# Mutational analysis of a nanobody designed against an antibiotic biosynthesis monooxygenase

The target was an antibiotic biosynthesis monooxygenase from an Actinomycetes bacterium.

Target sequence: MIVISGRMRFDPAHRDHALAEIAPVVAATATEEGNVHYRYYADLEDPNVLLLFEEWRDDEALQAHFAQPYVLSFLEQLPTLGMVEASVHRYDVSTKSLMG

Starting nanobody, numbered sequentially along the chain: QVQLQESGGGLVQAGGSLRLSCAASERTFYVSAMGWFRQGPGKEREFAAAIEEEDGSTYYADSVKGRFTISRDNDKNTVYLQMNSLKPDDTAVYYCAALLMGSERHLRNPGAYRYWGQGTQVTVSS

Predicted starting complex, target first:
């Protein structure tokens, strides 16, 4: 299983537009066979900070996601959506267990 | 879209040197590594070198190890391939490519790379 954890800051003037452009990407990603989870969340203390949490069945599923034209198109659009900071990490996960 | 443009190819005699450049249109958080691949006459595209974006770790094909050096200038969004002690077998079109959110295990696989340059010809005469 692959986990992607992202933190992105958006310029306040563009935040609502960014959310509108993110929504169809979330919907399209949910239809990919190997996607387990894909959601953006707002930081509780700064609504201009968005957190991205993704779970992919395996690496092949993640690489297939990055081959999708709608994904590449969205990545190209990000600078025009007012994204001013970003850090994204990949975790190769050996075990996922339910605790709640 | 990240656009990649190679330069620095040309004709060189065996034993000579060339430095290839790959200019990226932008530096982005989703590019995890940059790679150089080559395709010789009648051959499949093969791995030459790669550099990871986060920590600058470098990787080489055995056929070029010790002769080629990959490096990066972050200020210019440019990756270089310094090629020394060139041999006729190094004759190929050299391609720069970008790996999106990959890991070390993808670095040698051309099929894992999503953005590609147009290529630059390197010809090594004997």
């Amino acid at each position: 299983m692959i986990v992607i954890s992202g933190r992105m800051r958006f310029d306040p003037a563009h935040r609502d537009h960014a959310l509108a452009e993110i929504a169809p990407v979330v919907a399209a990603t949910a239809t990919e066979e190997g996607n387990v989870h894909y959601r953006y969340y707002a930081d509780l203390e700064d609504p201009n900070v968005l957190l991205l949490f993704e779970e992919w069945r395996d690496d092949e599923a993640l690489q297939a996601h990055f081959a999708q034209p709608y994904v590449l198109s969205f990545l190209e659009q990000l600078p025009t959506l007012g994204m001013v900071e970003a850090s994204v990490h990949r975790y190769d996960v050996s075990t996922k267990s339910l605790m709640g | 879209q990240v656009q990649l443009q190679e330069s620095g190819g040309g004709l060189v005699q065996a034993g000579g040197s060339l430095r290839l450049s790959c200019a990226a249109s932008e530096r982005t958080f989703y590019v995890s590594a940059m790679g150089w691949f080559r395709q010789g006459p009648g051959k499949e595209r093969e791995f030459a070198a790669a550099i990871e974006e986060e920590d600058g770790s470098t990787y080489y094909a055995d056929s070029v190890k010790g002769r080629f050096t990959i490096s990066r200038d972050n200020d210019k969004n440019t990756v270089y391939l310094q090629m020394n002690s060139l041999k006729p077998d190094d004759t190929a079109v050299y391609y720069c490519a970008a790996l999106l959110m990959g890991s070390e295990r993808h670095l040698r696989n051309p099929g894992a790379y999503r953005y590609w340059g147009q290529g630059t010809q390197v010809t090594v005469s004997s």

All structures and binding changes described here were predicted by computation, not observed in experiments.

1. The mutation Gly102→Pro, in the nanobody's CDR3, weakened predicted binding. Proline restricts a backbone that glycine leaves flexible, which may have disturbed the loop. Neither this design nor its parent, the starting nanobody, could be placed reliably on the target, so no contact could be blamed.

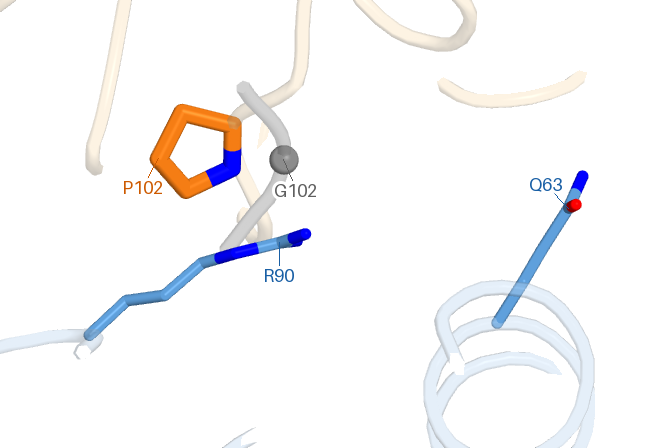
Gly102→Pro near target Gln63 and Arg90, with the old side chain in gray, the new one in orange and target residues in blue. Only one of the repeated predictions is pictured each time, with dashes for its possible hydrogen bonds; the text goes by what most predictions agree on, which may be fewer bonds.

2. Gly102→Thr was computed to be unfavorable. Threonine branches close to the backbone and narrows the conformations available to it. The binding mode remained uncertain, and the starting nanobody stayed as the parent.

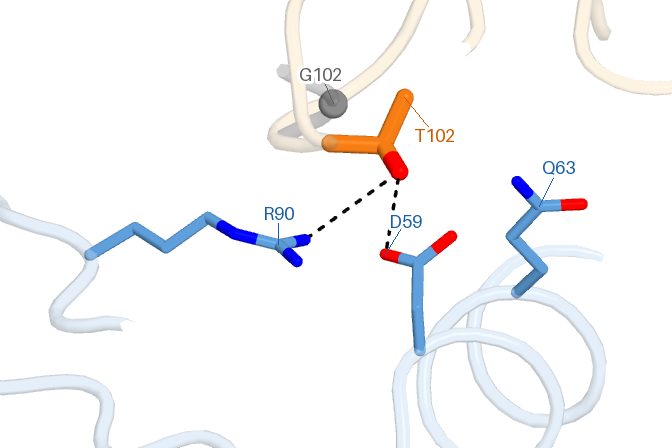
Gly102→Thr, with target Asp59, Gln63 and Arg90.

3. With Gly102→Asn, the design ranked lower than the parent. Asparagine can often stand in for glycine in turns, but here it brought no dependable placement, and the contacts offered no explanation.

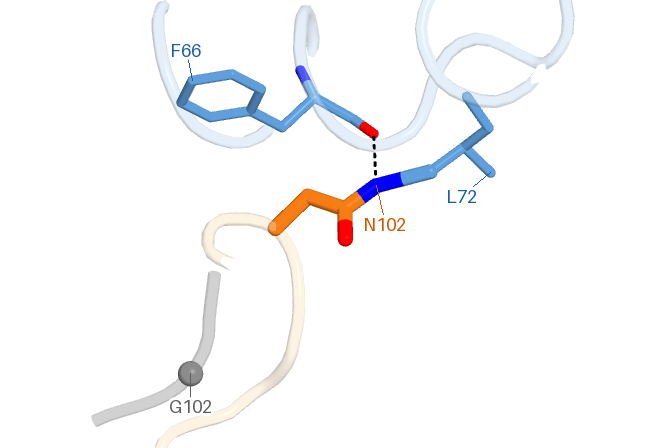
Gly102→Asn near target Phe66 and Leu72, with the old binder superimposed on the new pose.

4. Gly102→Glu was predicted to be deleterious, again without a well-defined complex. Cyclic, polar and charged replacements had all fared worse than glycine, suggesting that the starting loop benefited from its flexibility or small size.

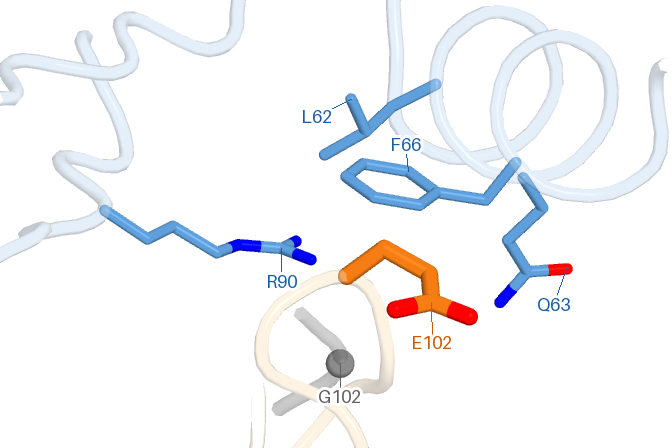
Gly102→Glu, with target Leu62, Gln63, Phe66 and Arg90.

5. Ala112→Tyr, farther along CDR3, made predicted binding stronger. The nanobody now took up a credible position, with Tyr112 lying against Gln63 in a target helix. A broad aromatic ring can cover a glutamine side chain as alanine's methyl group cannot, and this may have helped seat the loop. This design became the parent.

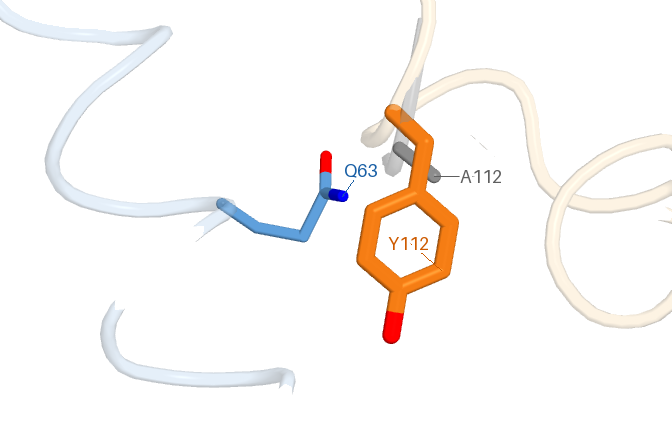
Ala112→Tyr, with target Gln63.

6. Tyr115→Asp, at the end of CDR3, ranked much lower. The tyrosine had only grazed target Leu72 and Glu76, yet without it the complex was no longer well defined. The ring may have supported the loop itself, and a carboxylate would be a poor neighbor for both a leucine and a glutamate.

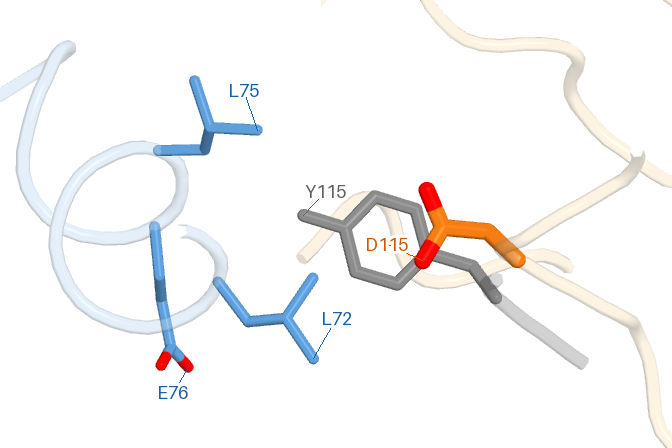
Tyr115→Asp, with target Leu72, Leu75 and Glu76.

7. Phe29→Leu, in CDR1, was predicted to be neutral. Phenylalanine had rested on a hydrophobic patch formed by target Leu78, Met83, Ala86 and Val88, and leucine kept all of these except Leu78. Elsewhere, nanobody Met101 gained packing against target Arg90, and nanobody Arg105 against target Asp59, perhaps offsetting the loss. The parent was retained.

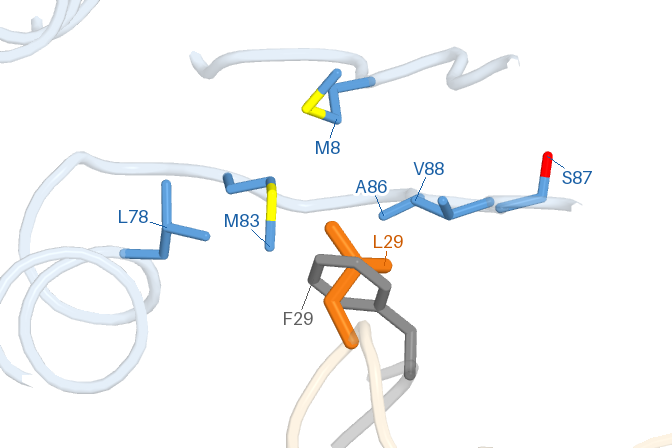
Phe29→Leu, with target Met8, Leu78, Met83, Ala86, Ser87 and Val88.

8. Glu104→Ile, in CDR3, was computed to be unfavorable. The glutamate had made no persistent contact with the target, so lost contacts did not explain the result or the new design's uncertain placement. A branched hydrophobic residue may simply have suited this part of the loop less well.

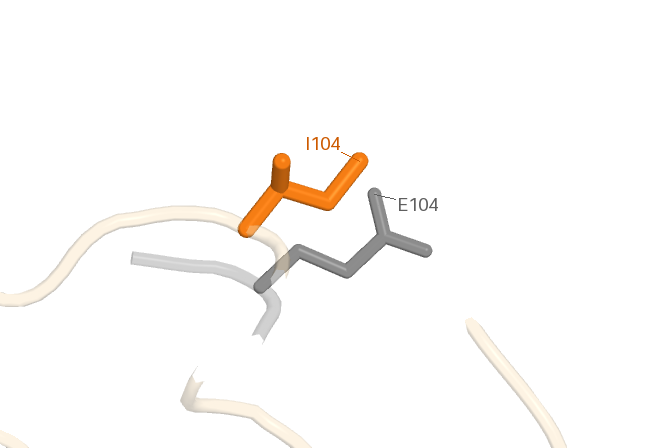
Glu104→Ile, with no target residue near enough to be shown.

9. After Tyr112→His, predicted binding was weaker. Tyrosine had packed against target Gln63, whereas the histidine design had no reliable binding mode. Aromatic character alone seemed insufficient, possibly because the smaller, more polar imidazole offered less surface for packing.

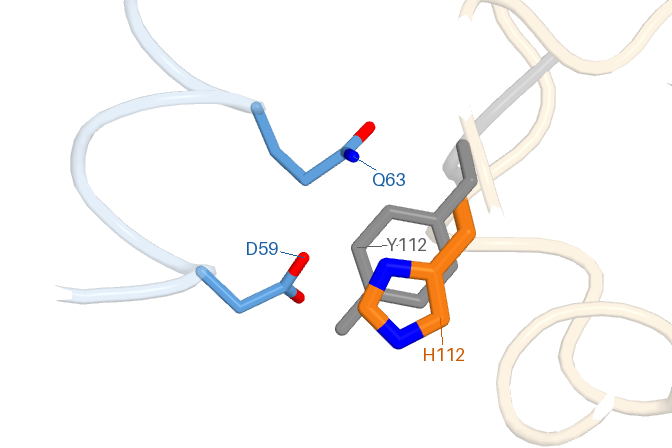
Tyr112→His, with target Asp59 and Gln63.

10. His106→Arg, also in CDR3, was predicted to be strongly deleterious. Histidine had formed a hydrogen bond with target Asp59, and with arginine the nanobody could not be positioned with confidence. Although arginine often pairs well with aspartate, this site may have required the shorter reach and compact shape of histidine.

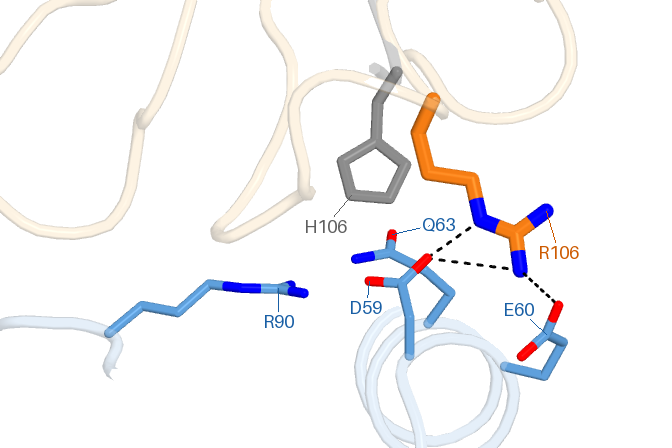
His106→Arg, with target Asp59, Glu60, Gln63 and Arg90.

11. Leu100→Val, early in CDR3, gave much stronger predicted binding. Leucine had leaned on target Phe66, while the shorter valine met Leu72 instead. Nanobody Phe29 exchanged target Val88 for Leu75, Tyr30 came to rest on target Glu76, and His106 gained a hydrogen bond to target Gln63, although Met101 lost contact with target Ile4. These scattered changes suggested that the smaller side chain let both loops settle more closely against the helical surface. The mutation was carried forward with Tyr112.

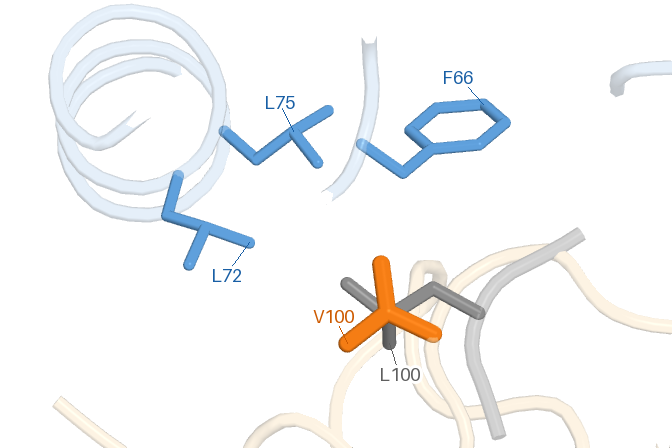
Leu100→Val, with target Phe66, Leu72 and Leu75.

12. Phe29→Trp was computed to be favorable. Tryptophan kept phenylalanine's contacts with target Leu75, Leu78, Met83 and Ala86, extended to Pro79, and formed a hydrogen bond to the backbone of Leu75. Indole probably suited the patch because it combines a large nonpolar face with an NH donor, which neither phenylalanine nor leucine has in its side chain. Nanobody Met101 also reached target Leu75. Around target Glu76, a hydrogen bond from the backbone of nanobody Gln1 appeared, one from Tyr115 disappeared, and the like-charged Glu26 drew close. This design became the parent.

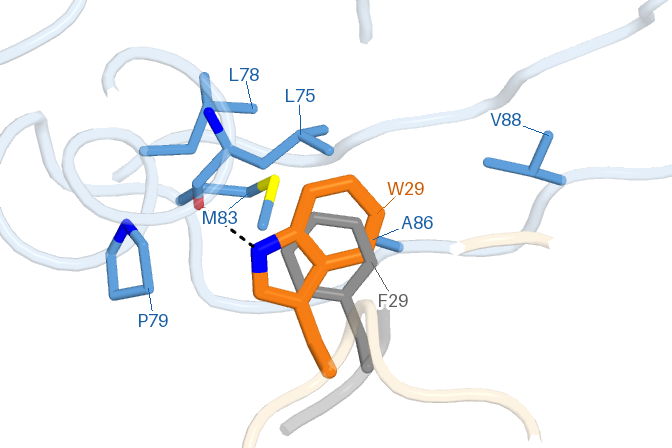
Phe29→Trp, with target Leu75, Leu78, Pro79, Met83, Ala86 and Val88.

13. The Val100→Pro design ranked far lower. Valine's packing against target Leu72 dwindled to a marginal contact, and proline, which lacks a backbone NH, may also have distorted the base of CDR3. Nanobody Gly102 (through its backbone) and Ser103 replaced His106 in hydrogen bonding to target Gln63, while Tyr115 replaced Gln1 at target Glu76. Neither these new bonds nor the withdrawal of nanobody Glu26 from Glu76 compensated.

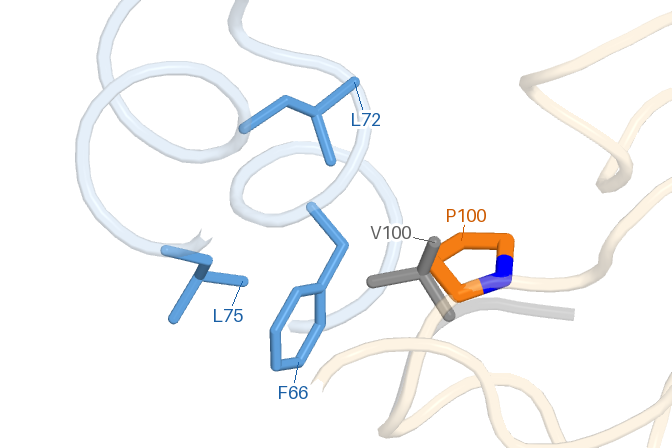
Val100→Pro, with target Phe66, Leu72 and Leu75.

14. Tyr30→Arg, in CDR1, sharply weakened predicted binding. The tyrosine had lain across target Leu75 and Glu76, and its replacement left the binding mode unresolved. A flat ring covering this helix appeared to be worth more than a positive charge that might have paired with Glu76.

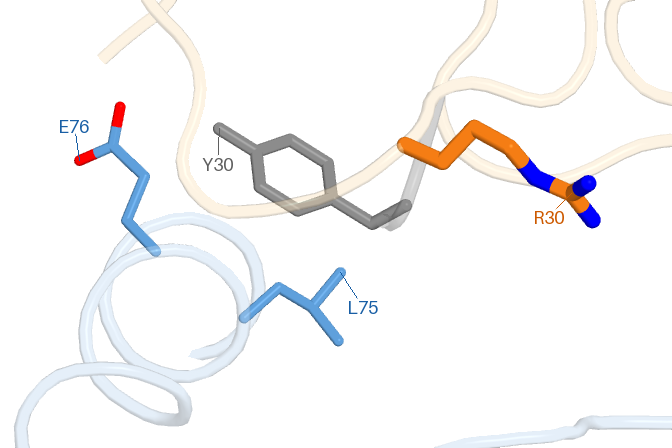
Tyr30→Arg near target Leu75 and Glu76, with the variant superimposed on the earlier design's pose.

15. Tyr112→Met was predicted to be deleterious. Both side chains packed against target Gln63, so the contacts alone did not explain the difference. Since alanine and histidine had also been inferior, the breadth and rigidity of the tyrosine ring may have mattered more than merely reaching the glutamine.

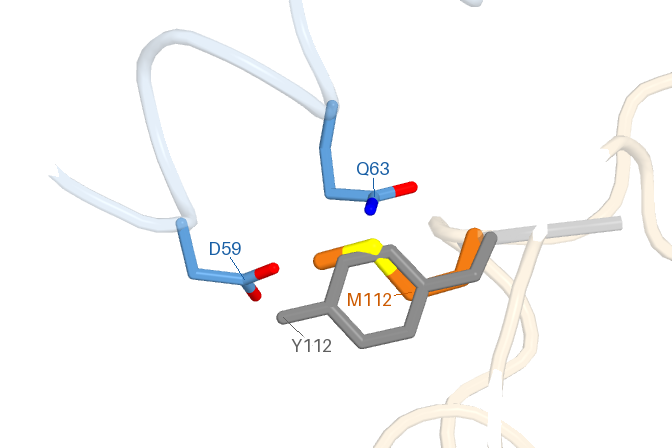
Tyr112→Met, with target Asp59 and Gln63.

16. Met101→Ala, in CDR3, was computed to be highly unfavorable. Methionine had bridged Phe66 and Leu75 on the target's helices and Val88 on a strand, but alanine reached only Phe66, probably leaving a hydrophobic gap. Nanobody Arg105 also lost its packing against target Arg90. At target Glu76, the return of the Tyr115 hydrogen bond and the departure of nanobody Glu26 did not make up the loss.

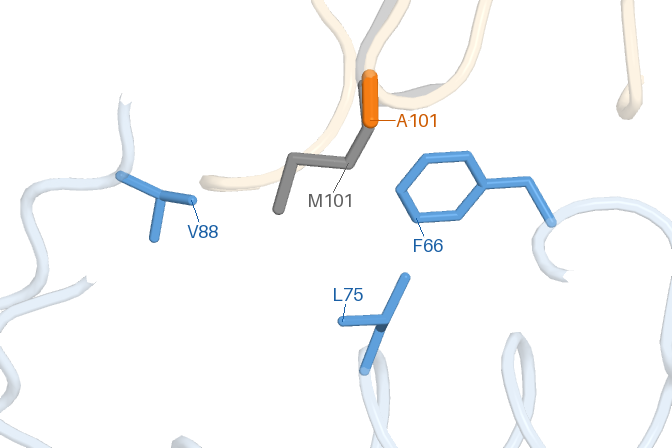
Met101→Ala, with target Phe66, Leu75 and Val88.

17. With Val100→Ile, predicted binding was weaker. Isoleucine still packed against target Leu72, but nanobody Met101 lost its contact with target Leu75. Once more, nanobody Tyr115 bonded to target Glu76 and Glu26 moved away. The additional carbon may have displaced the loop, consistent with the earlier advantage of valine over leucine.

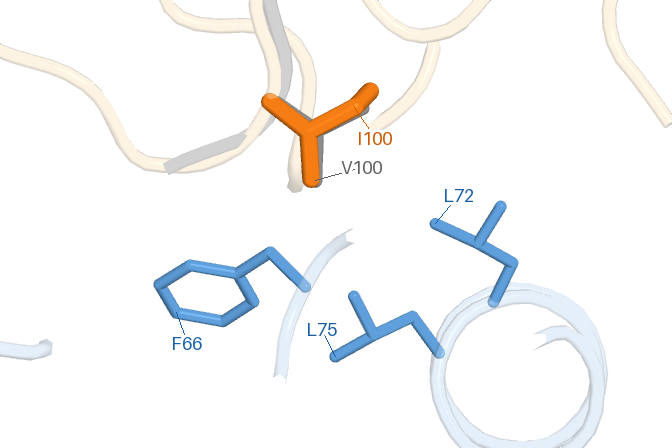
Val100→Ile, with target Phe66, Leu72 and Leu75.

18. Tyr115→Asp, now made in the parent carrying Trp29 and Val100, again ranked much lower. Tyrosine had only brushed target Leu72, and aspartate made no lasting contact. So small a change in contacts could hardly explain the penalty, which pointed instead to a structural role for the ring or to repulsion from target Glu76.

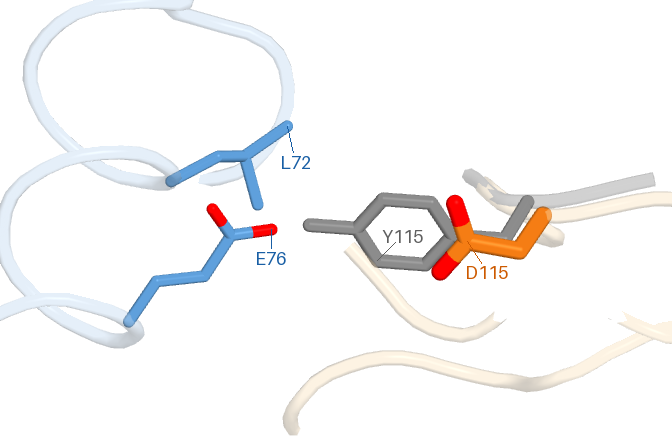
Tyr115→Asp, with target Leu72 and Glu76.

19. Val100→Glu made predicted binding far weaker. Valine had fitted against target Leu72, whereas the glutamate design could not be placed reliably. Burying a carboxylate among hydrophobic residues costs hydration, and glutamate was probably also too long for a site where leucine and isoleucine had been inferior to valine.

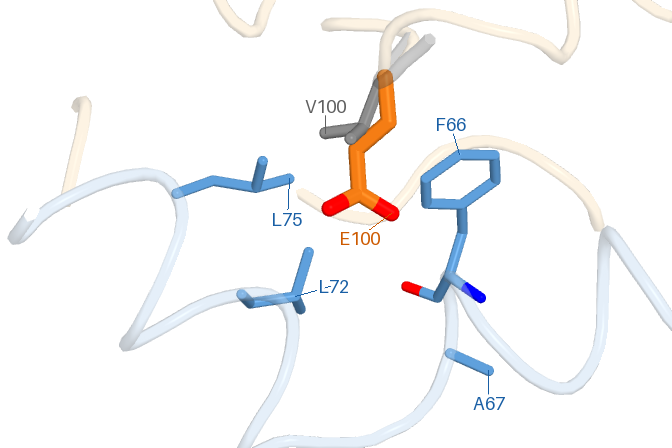
Val100→Glu near target Phe66, Ala67, Leu72 and Leu75, with the variant superimposed on the earlier design's pose.

Design 12, combining Ala112→Tyr, Leu100→Val and Phe29→Trp, was the best overall. It ranked far higher than the starting nanobody and had a confidently predicted interface.

Final sequence: QVQLQESGGGLVQAGGSLRLSCAASERTWYVSAMGWFRQGPGKEREFAAAIEEEDGSTYYADSVKGRFTISRDNDKNTVYLQMNSLKPDDTAVYYCAALVMGSERHLRNPGYYRYWGQGTQVTVSS

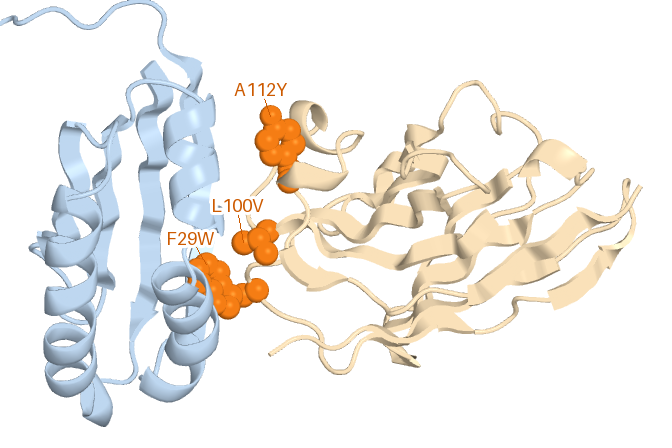
The final complex, with the target in pale blue, the binder in pale orange and side chains that differ from the start as orange spheres.

Against this target, the predictions favored close-fitting hydrophobic side chains on the surface running from Phe66 to Val88. In the nanobody, this meant tryptophan at position 29 to cover the patch around target Leu78 and Met83 and bond to the Leu75 backbone, and tyrosine at 30 to lie over Leu75 and Glu76. Position 100 favored a compact valine against target Leu72, and position 101 the long reach of methionine to Phe66, Leu75 and Val88.

At the polar edge, the predictions favored nanobody His106, bonding to target Asp59 and Gln63, and Tyr112, resting on Gln63. Nanobody Arg105 formed a salt bridge with target Asp92 despite lying against the like-charged Arg90, and Arg114 bonded to the target's Gln63 backbone while packing on Ala67 and Leu72, but neither arginine was tested by mutation.

The predictions argued against proline, a charge or extra bulk at nanobody position 100, truncation at 101, and arginine at 30 or 106. They also favored keeping Gly102, Glu104 and Tyr115, which contributed little direct contact. Throughout, preserving shape and packing appeared to count for more than adding a hydrogen bond or an opposite charge.